# Shaping a helical minibinder for an archaeal DUF1499 protein

The target is a DUF1499 domain-containing protein from Archaea.

Target sequence: MWQEAAKPVGYGIAGYLALLLLIQGLAWPMAMEEMSDYCPENSANCVYSSQTKSYRTELPSLRFNASIDSVMNAVIKWEDSLWFSSILSSDQSSIHIVHRTPLMQFPDDVFITLTCTNGMVEVSFQSQSRLGAGDLNKNPERFADFHEHMLNSSFQDSCI

Starting binder, 93 residues: DEEEEEEEEEEEEEEELIAFIIDFYIIQLKALLMILQQQYQQMEQQEEQMERRRGRRDDRRERERLRRRREQMMQMIEIIKQILIALMAAKFD

Structure prediction before any mutation:
Amino acid sequence: MWQEAAKPVGYGIAGYLALLLLIQGLAWPMAMEEMSDYCPENSANCVYSSQTKSYRTELPSLRFNASIDSVMNAVIKWEDSLWFSSILSSDQSSIHIVHRTPLMQFPDDVFITLTCTNGMVEVSFQSQSRLGAGDLNKNPERFADFHEHMLNSSFQDSCI
Amino acid sequence: DEEEEEEEEEEEEEEELIAFIIDFYIIQLKALLMILQQQYQQMEQQEEQMERRRGRRDDRRERERLRRRREQMMQMIEIIKQILIALMAAKFD
């Protein structure tokens, strides 16, 4: 009886995994290579925040009296706390993260860039879905989560 | 033979469950196709709006990038259509 149920469950799991792999393979060519200057016009799958521009967020831009290293450490701690995320690339002042949705594993590109301006570290953030015309508000919610994390972080030093 | 008759019933039940699973994934692929087709239409609108709003010099690089992403989306849509055709053909066998 329980062995009879194992076969349909096995086919269901294999089919689900095959669907997930298909989504990853289809999304691979759609990967963004770099942070853009802004979200595509009228997009419903992108969020953007910088000192001079914002899109699909009413939260204020992030600025910290801190060193770039200190702010980047907080960014990495944020990424480490996420489920289904990975860092594709990073350097001293920028990072490219892929964060996947839990159910269908749709990949979203997240770019964070730090610049030192007038002694303050300014944070630029873009999160954009590879697949889907809309993001079911995932990208703005991701930014809000990031924003709260950064405001609750402690920083050291100053940028030069 | 009683044992042979039981084996036939188990095969029929298994076939019904497999067919249900295949139908479920056909429905999921059709939903994915609709999502990507809607995205393709939105990318077409974004391209058209970019051509209309030349307030500064043309950003030829940005328009070309959007066009390439739209063309990649069309290729993905065609792949999913071919998979659906194959799955639906296999169902009728």

The site has a helical part and a loop part. The helical part runs from the target's charged E4 and K7, past P8, Y11 and two glycines, G12 and G15, to the leucines L19, L22 and L26. The loops supply M30, E41, N42 and the stretch from R130 to A133. The binder's first helix spans both parts, while its second lies against target L22, L26 and M30.

All structures and binding effects here are computed rather than measured. Each round makes one or two replacements in the current lead, the best design so far, and only an improvement is carried forward.

## Round 1: E10D and Q28A

Relative to the starting design, E10D with Q28A makes the predicted interaction stronger, and the pair enters the current lead. Binder E10 sits near target E4, a like charge. The shorter aspartate packs against E4 and may ease the repulsion. Binder Q28 only grazes target L19, and alanine has no regular partner. Binder I18 also gains packing on target P8. Neither replacement can be credited alone.

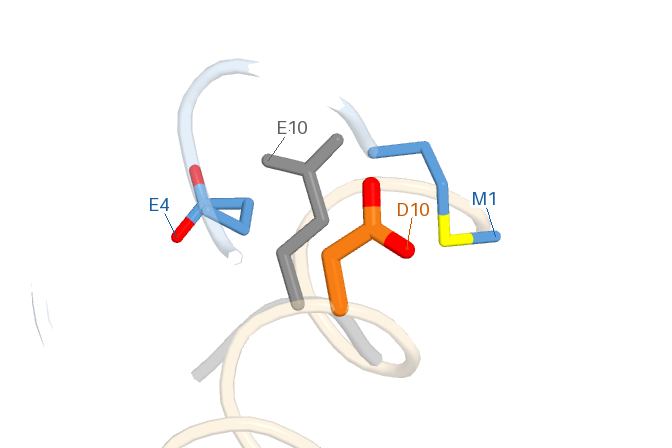
Binder E10D near target M1 and E4, with the old side chain gray, the new one orange and target residues blue. The close-ups each come from a single predicted structure, whose polar contacts are dashed; the text goes by what most predictions agree on, which may be fewer bonds.

## Round 2: E62R and R69P

E62R and R69P, when placed in the current lead, shift predicted binding very unfavorably. Beforehand, binder E62 lies near the like-charged target D37, while binder R69 packs against target M30 and hydrogen-bonds to its backbone. The variant cannot be placed reliably, so its contacts are unknown. Proline is the likelier culprit, since it cannot donate that bond and tends to break helices.

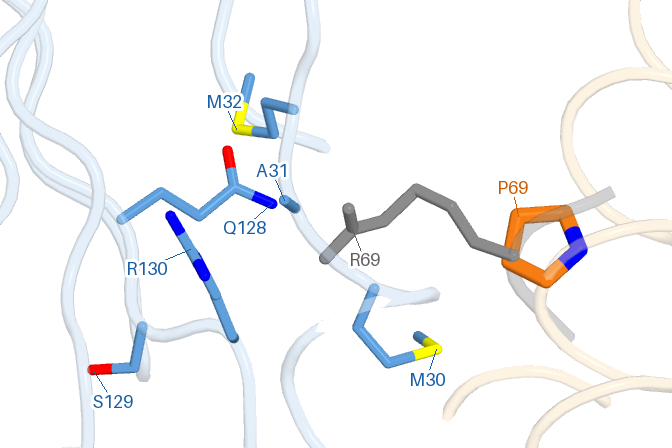
Binder R69P beside target M30, A31, M32 and R130.

## Round 3: I18F and Q72M

Carrying I18F and Q72M, the binder is predicted to bind about as before, so neither is kept. Binder I18 rests on target P8 and Y11, whereas phenylalanine finds no lasting contact. At binder position 72, glutamine and methionine both lie against target P29. The contacts do not explain why the lost packing costs so little.

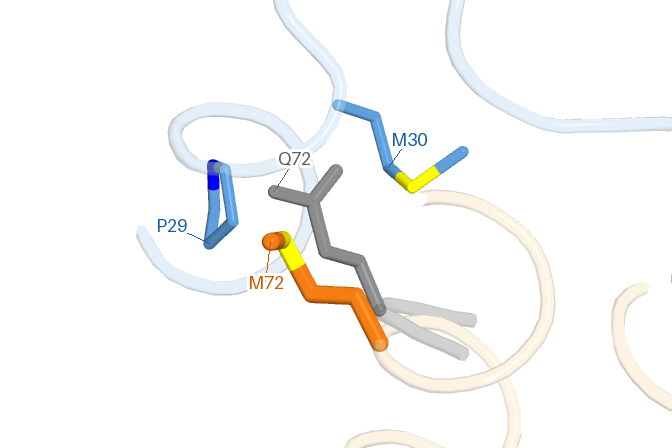
Binder Q72M beside target P29 and M30.

## Round 4: E13I and Q46R

With E13I and Q46R, predicted binding weakens, and the current lead stands. Binder E13 has no regular partner, while binder Q46 leans on the target's loop residue P40. The variant has no dependable modelled arrangement, leaving both the cause and the responsible replacement unknown.

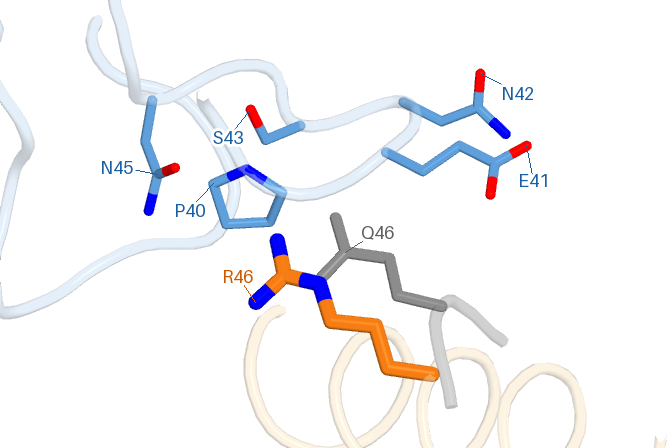
Binder Q46R near target P40, E41, N42 and S43.

## Round 5: L29Y and R69K

The expected effect of L29Y and R69K on affinity is beneficial, and both are kept. Binder L29 only brushes target L19 and L22, but tyrosine packs against both, plausibly because its larger ring reaches this hydrophobic surface better. Binder K69 retains the positive charge and the packing on target M30, while its backbone hydrogen bond moves to target A31.

Elsewhere, binder I21 and M76 gain contact with target G12 and P29, respectively, and binder I80 and I83 leave target L26 and L22. Either replacement, or both, could supply the gain.

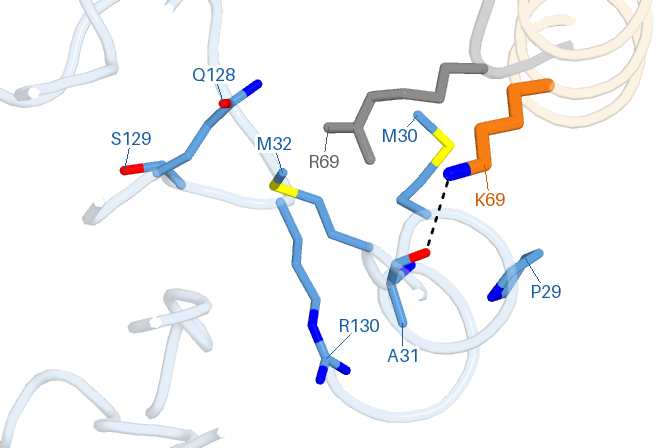
Binder R69K beside target P29, M30, A31 and M32.

## Round 6: I35E

Relative to the current lead, I35E makes the predicted interaction far weaker and is dropped. Binder I35 scarcely reaches target G132. Glutamate forms hydrogen bonds to the backbone of target A133 and G134, while binder Q42 loses its packing on A133. In this setting, the new bonds may not repay the cost of drawing a charged group out of water. Added hydrogen bonds do not guarantee a better interface.

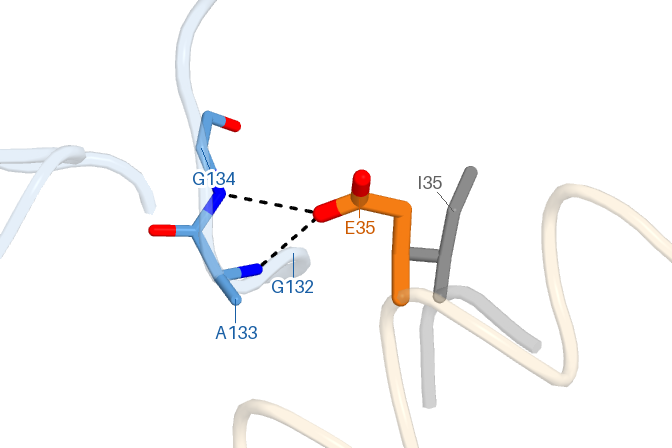
Binder I35E beside target G132, A133 and G134.

## Round 7: L17M and Q46E

L17M and Q46E, when placed in the current lead, leave predicted binding about where it was and are not retained. Binder M17 keeps leucine's contact with target P8 and adds target A5. Binder E46 meets target P40 as glutamine does. Binder Q42 loses target A133, so small gains and losses may cancel.

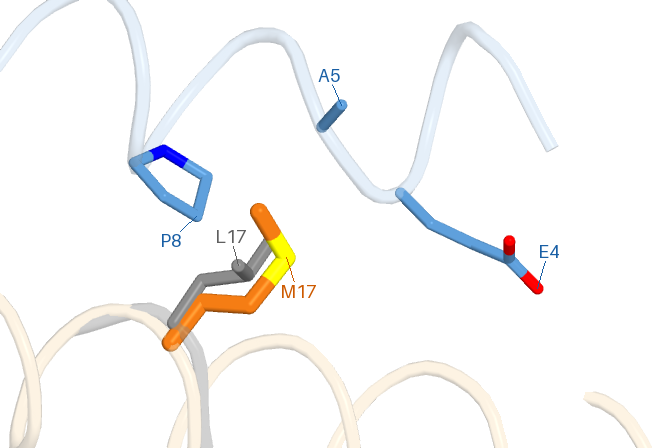
Binder L17M near target E4, A5 and P8.

## Round 8: M73L

Carrying M73L, the binder is predicted to bind more readily, and it becomes the current lead. Binder M73 packs against target M30, yet leucine has no persistent target contact. Meanwhile, binder R53 gains a salt bridge to target E41, and binder Q46 leaves target P40. The local contacts do not explain the gain, although leucine may help the binder's helices settle into a better position.

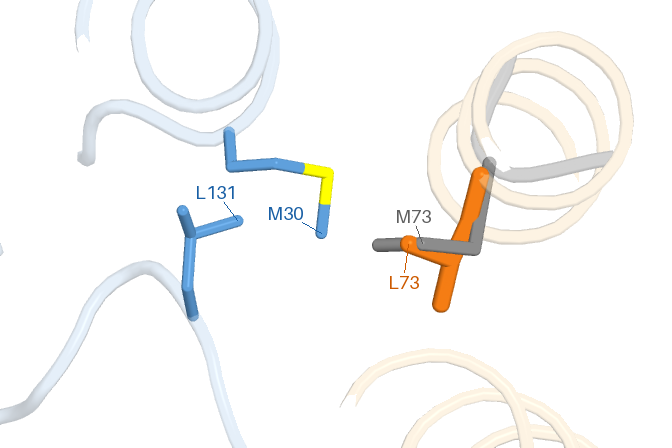
Binder M73L near target M30 and L131.

## Round 9: E16A and Y25F

With E16A and Y25F, predicted binding holds steady, and the current lead is unchanged. Binder position 16 has no regular partner in either form. Binder Y25 lies on target G15 and Y16 and hydrogen-bonds to the backbone of target G12 and Y16. Phenylalanine gives up those bonds, keeps the packing and adds target L19. This suggests that the ring, lying where glycine leaves room, matters more than its hydroxyl.

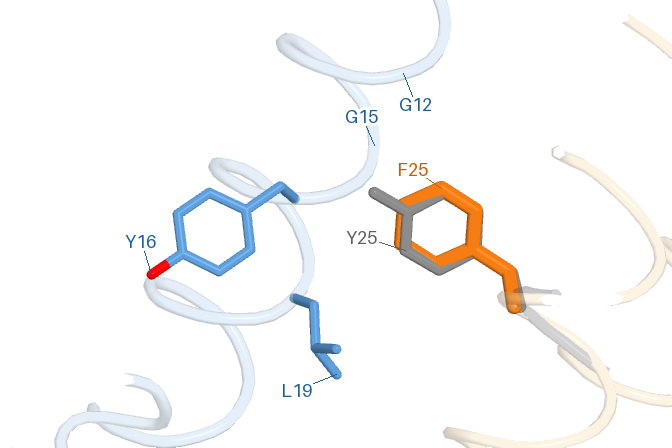
Binder Y25F beside target G12, G15, Y16 and L19.

## Round 10: Q42M and R68F

No appreciable effect on affinity is expected from Q42M and R68F, and neither is kept. Binder position 42 touches target A133 with either side chain, and binder position 68 engages the target with neither. A salt bridge appears between binder R65 and target E34 without an overall gain.

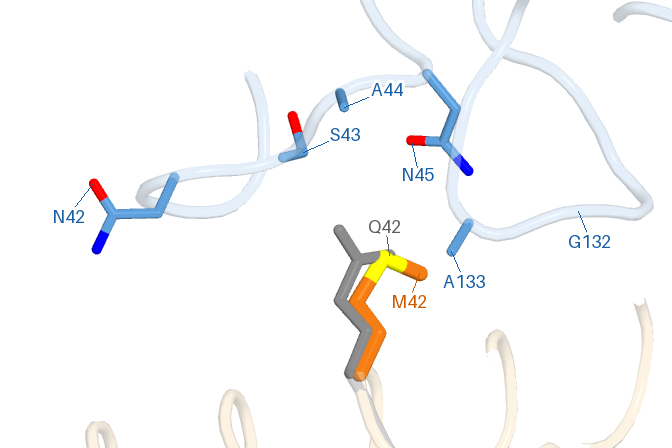
Binder Q42M near target N42, S43, A44, G132 and A133.

## Round 11: M76G and I79L

Relative to the current lead, M76G with I79L makes the predicted interaction stronger, and both are adopted. Binder M76 covers target L26, P29 and M30, whereas glycine only skims L26. Binder L79 just reaches target L22, where isoleucine has no regular contact. Binder L36 now packs against target L26, and binder D10 loses its packing on target E4.

Glycine usually destabilizes a helix, but removing bulk here may let the first helix sit closer to the target. The paired change leaves that idea untested.

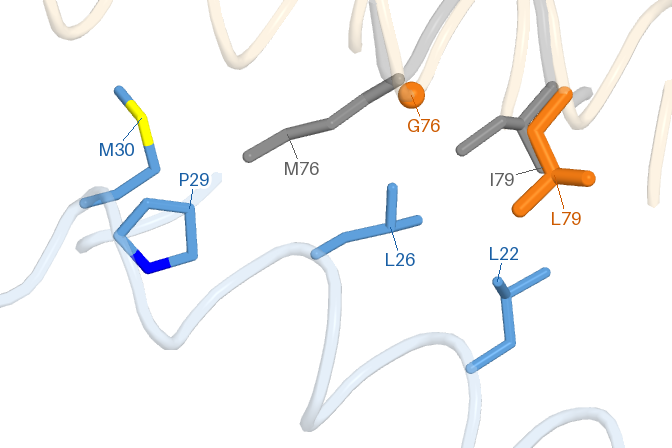
Binder M76G and I79L near target L22, L26, P29 and M30.

## Round 12: I18R and I22V

I18R and I22V, when placed in the current lead, leave modelled binding essentially unchanged and are set aside. Binder R18 trades isoleucine's packing on target P8 and Y11 for a glancing contact with P8. Binder position 22 has no regular partner either way. The salt bridge from binder E14 to target K7 also disappears, so neither it nor the I18 packing seems essential.

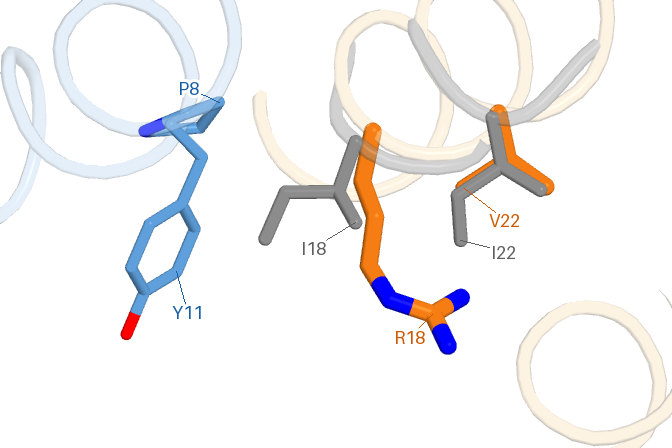
Binder I18R and I22V near target P8 and Y11.

## Round 13: I18R and I35E

Carrying I18R and I35E, the binder is expected to bind much as before, so the current lead stays. Binder R18 again grazes target P8, and binder E35 again bonds to the backbone of target A133 and G134. Binder L36 moves from target L26 to L131, and binder R65 gains a salt bridge to target E33.

The same glutamate bonds accompany a large loss in round 6. Its cost therefore seems to depend on context, which here includes I18R and the replacements adopted since then.

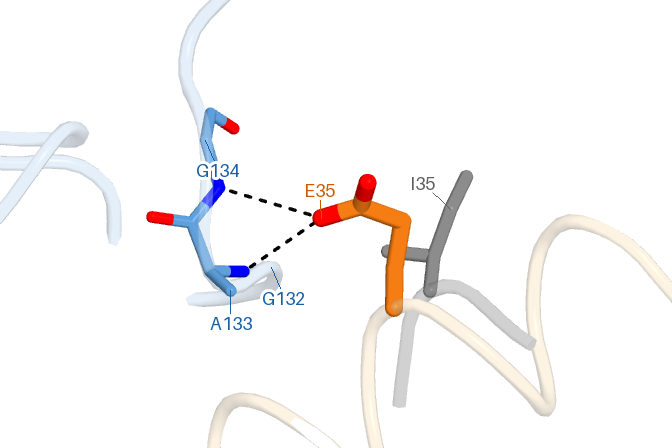
Binder I35E with target G132, A133 and G134.

## Round 14: I35E and Q39T

With I35E and Q39T, predicted binding weakens sharply, and both are discarded. Binder Q39 packs against target L131 and G132 and hydrogen-bonds to the backbone of target R130 and G132. Threonine keeps only the bond to G132, and binder E35 now simply rests against that glycine. Binder L36 and I80 gain target L131 and L22, respectively, while binder I18 loses target Y11. Threonine is probably too short to span the loop, but I35E may share the blame.

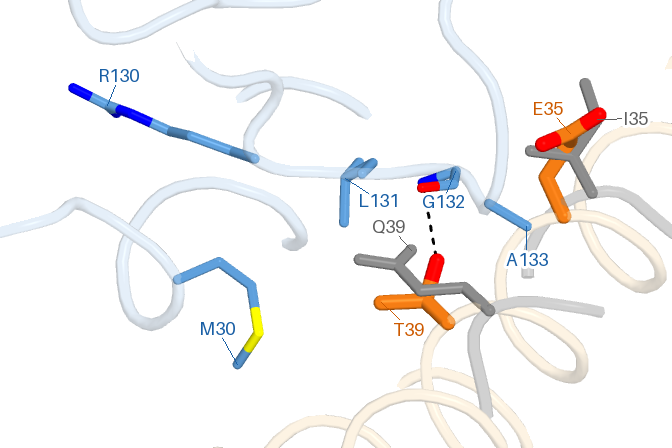
Binder Q39T and I35E beside target R130, L131, G132 and A133.

## Round 15: Y25L and Q46H

The expected effect of Y25L and Q46H on affinity is strongly detrimental, so neither is kept. Binder L25 retains contact with target G15 but loses the packing on target Y16 and the backbone hydrogen bonds. Binder H46 gives up only faint contacts with target P40, E41 and S43.

The change spreads: binder E14 loses its salt bridge, and binder I18 and L36 leave target Y11 and L26, although new packing appears on target M1, L22 and I23. Since phenylalanine is tolerated at position 25, loss of the aromatic ring is the likelier cause.

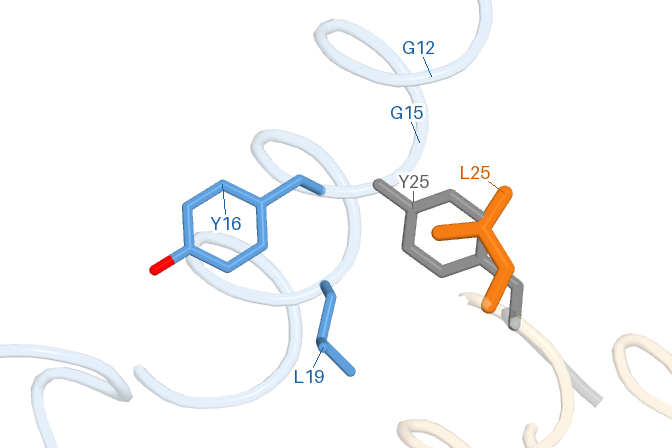
Binder Y25L beside target G12, G15, Y16 and L19.

## Round 16: K69E

Relative to the current lead, K69E makes the predicted interaction weaker, and lysine stays. Glutamate still lies against target M30 but loses the hydrogen bond to the backbone of target A31. Binder M43 also loses contact with M30. This loop appears to prefer a positive hydrogen-bond donor, which lysine and arginine both provide.

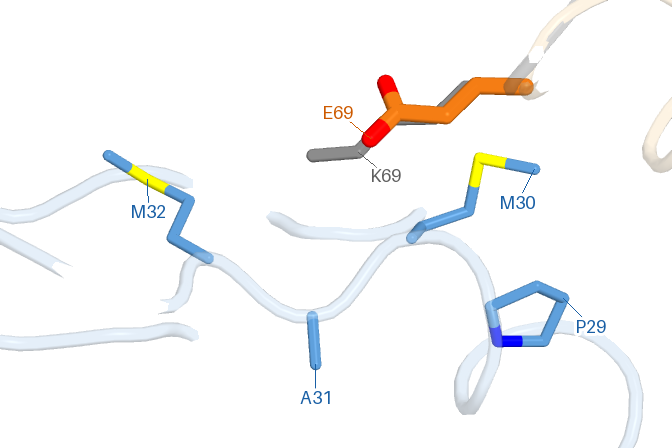
Binder K69E beside target P29, M30, A31 and M32.

## Round 17: I21D and R53Y

I21D and R53Y, when placed in the current lead, shift predicted binding unfavorably and are rejected. Binder I21 packs against target P8, and binder R53 lightly touches target E41. Neither new side chain holds a contact. Binder E14 also loses target K7 and P8, and binder I18 loses target Y11. A charge facing the nonpolar proline may loosen this end of the interface, though R53Y could contribute.

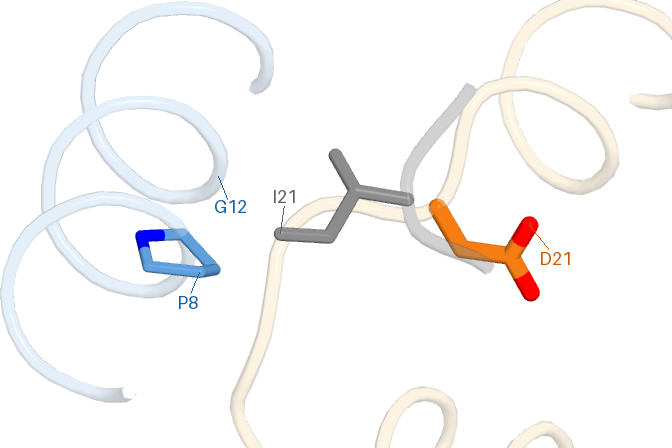
Binder I21D near target P8 and G12.

## The final design

The best design is the one from round 11, and its predicted binding is far better than that of the start. It carries E10D, Q28A, L29Y, R69K, M73L, M76G and I79L, and its interface is modelled with confidence.

Final sequence: DEEEEEEEEDEEEEEELIAFIIDFYIIAYKALLMILQQQYQQMEQQEEQMERRRGRRDDRRERERLRRKREQLMQGIELIKQILIALMAAKFD

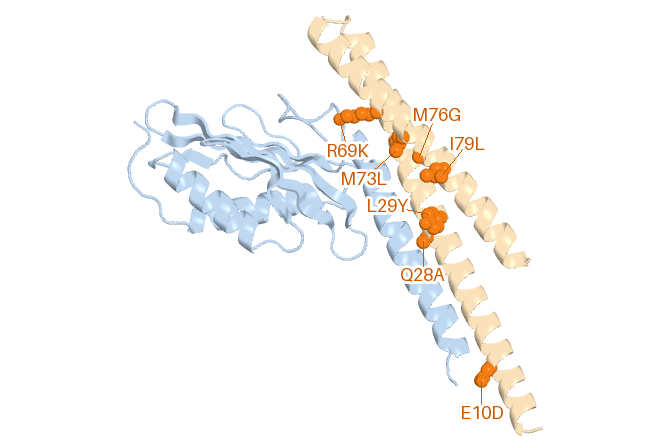
The final complex, with the target pale blue, the binder pale orange and side chains that differ from the start as orange spheres.

## What this target wants from a binder

Along the target's helical surface, the predictions favor a nonpolar binder face. It has an aromatic ring at position 25 over target G15 and Y16, tyrosine at 29 against target L19 and L22, and hydrophobic side chains at 17 and 21 around target P8. Binder L32, L36 and M43 extend this face to target F106, L26 and M30, though none is tested directly.

At the loops, the predictions favor long side chains that donate hydrogen bonds to the target's backbone: glutamine at binder position 39 for target R130 and G132, and lysine at 69 for target A31. They also favor leucine at 73, and glycine at 76 together with leucine at 79. Binder positions 18, 42 and 72 appear tolerant.

The predictions argue against glutamate at 69 and make glutamate at 35 a risk that depends on context. On the less direct evidence of paired replacements, they also discourage proline at 69, leucine at 25, threonine at 39 and aspartate at 21.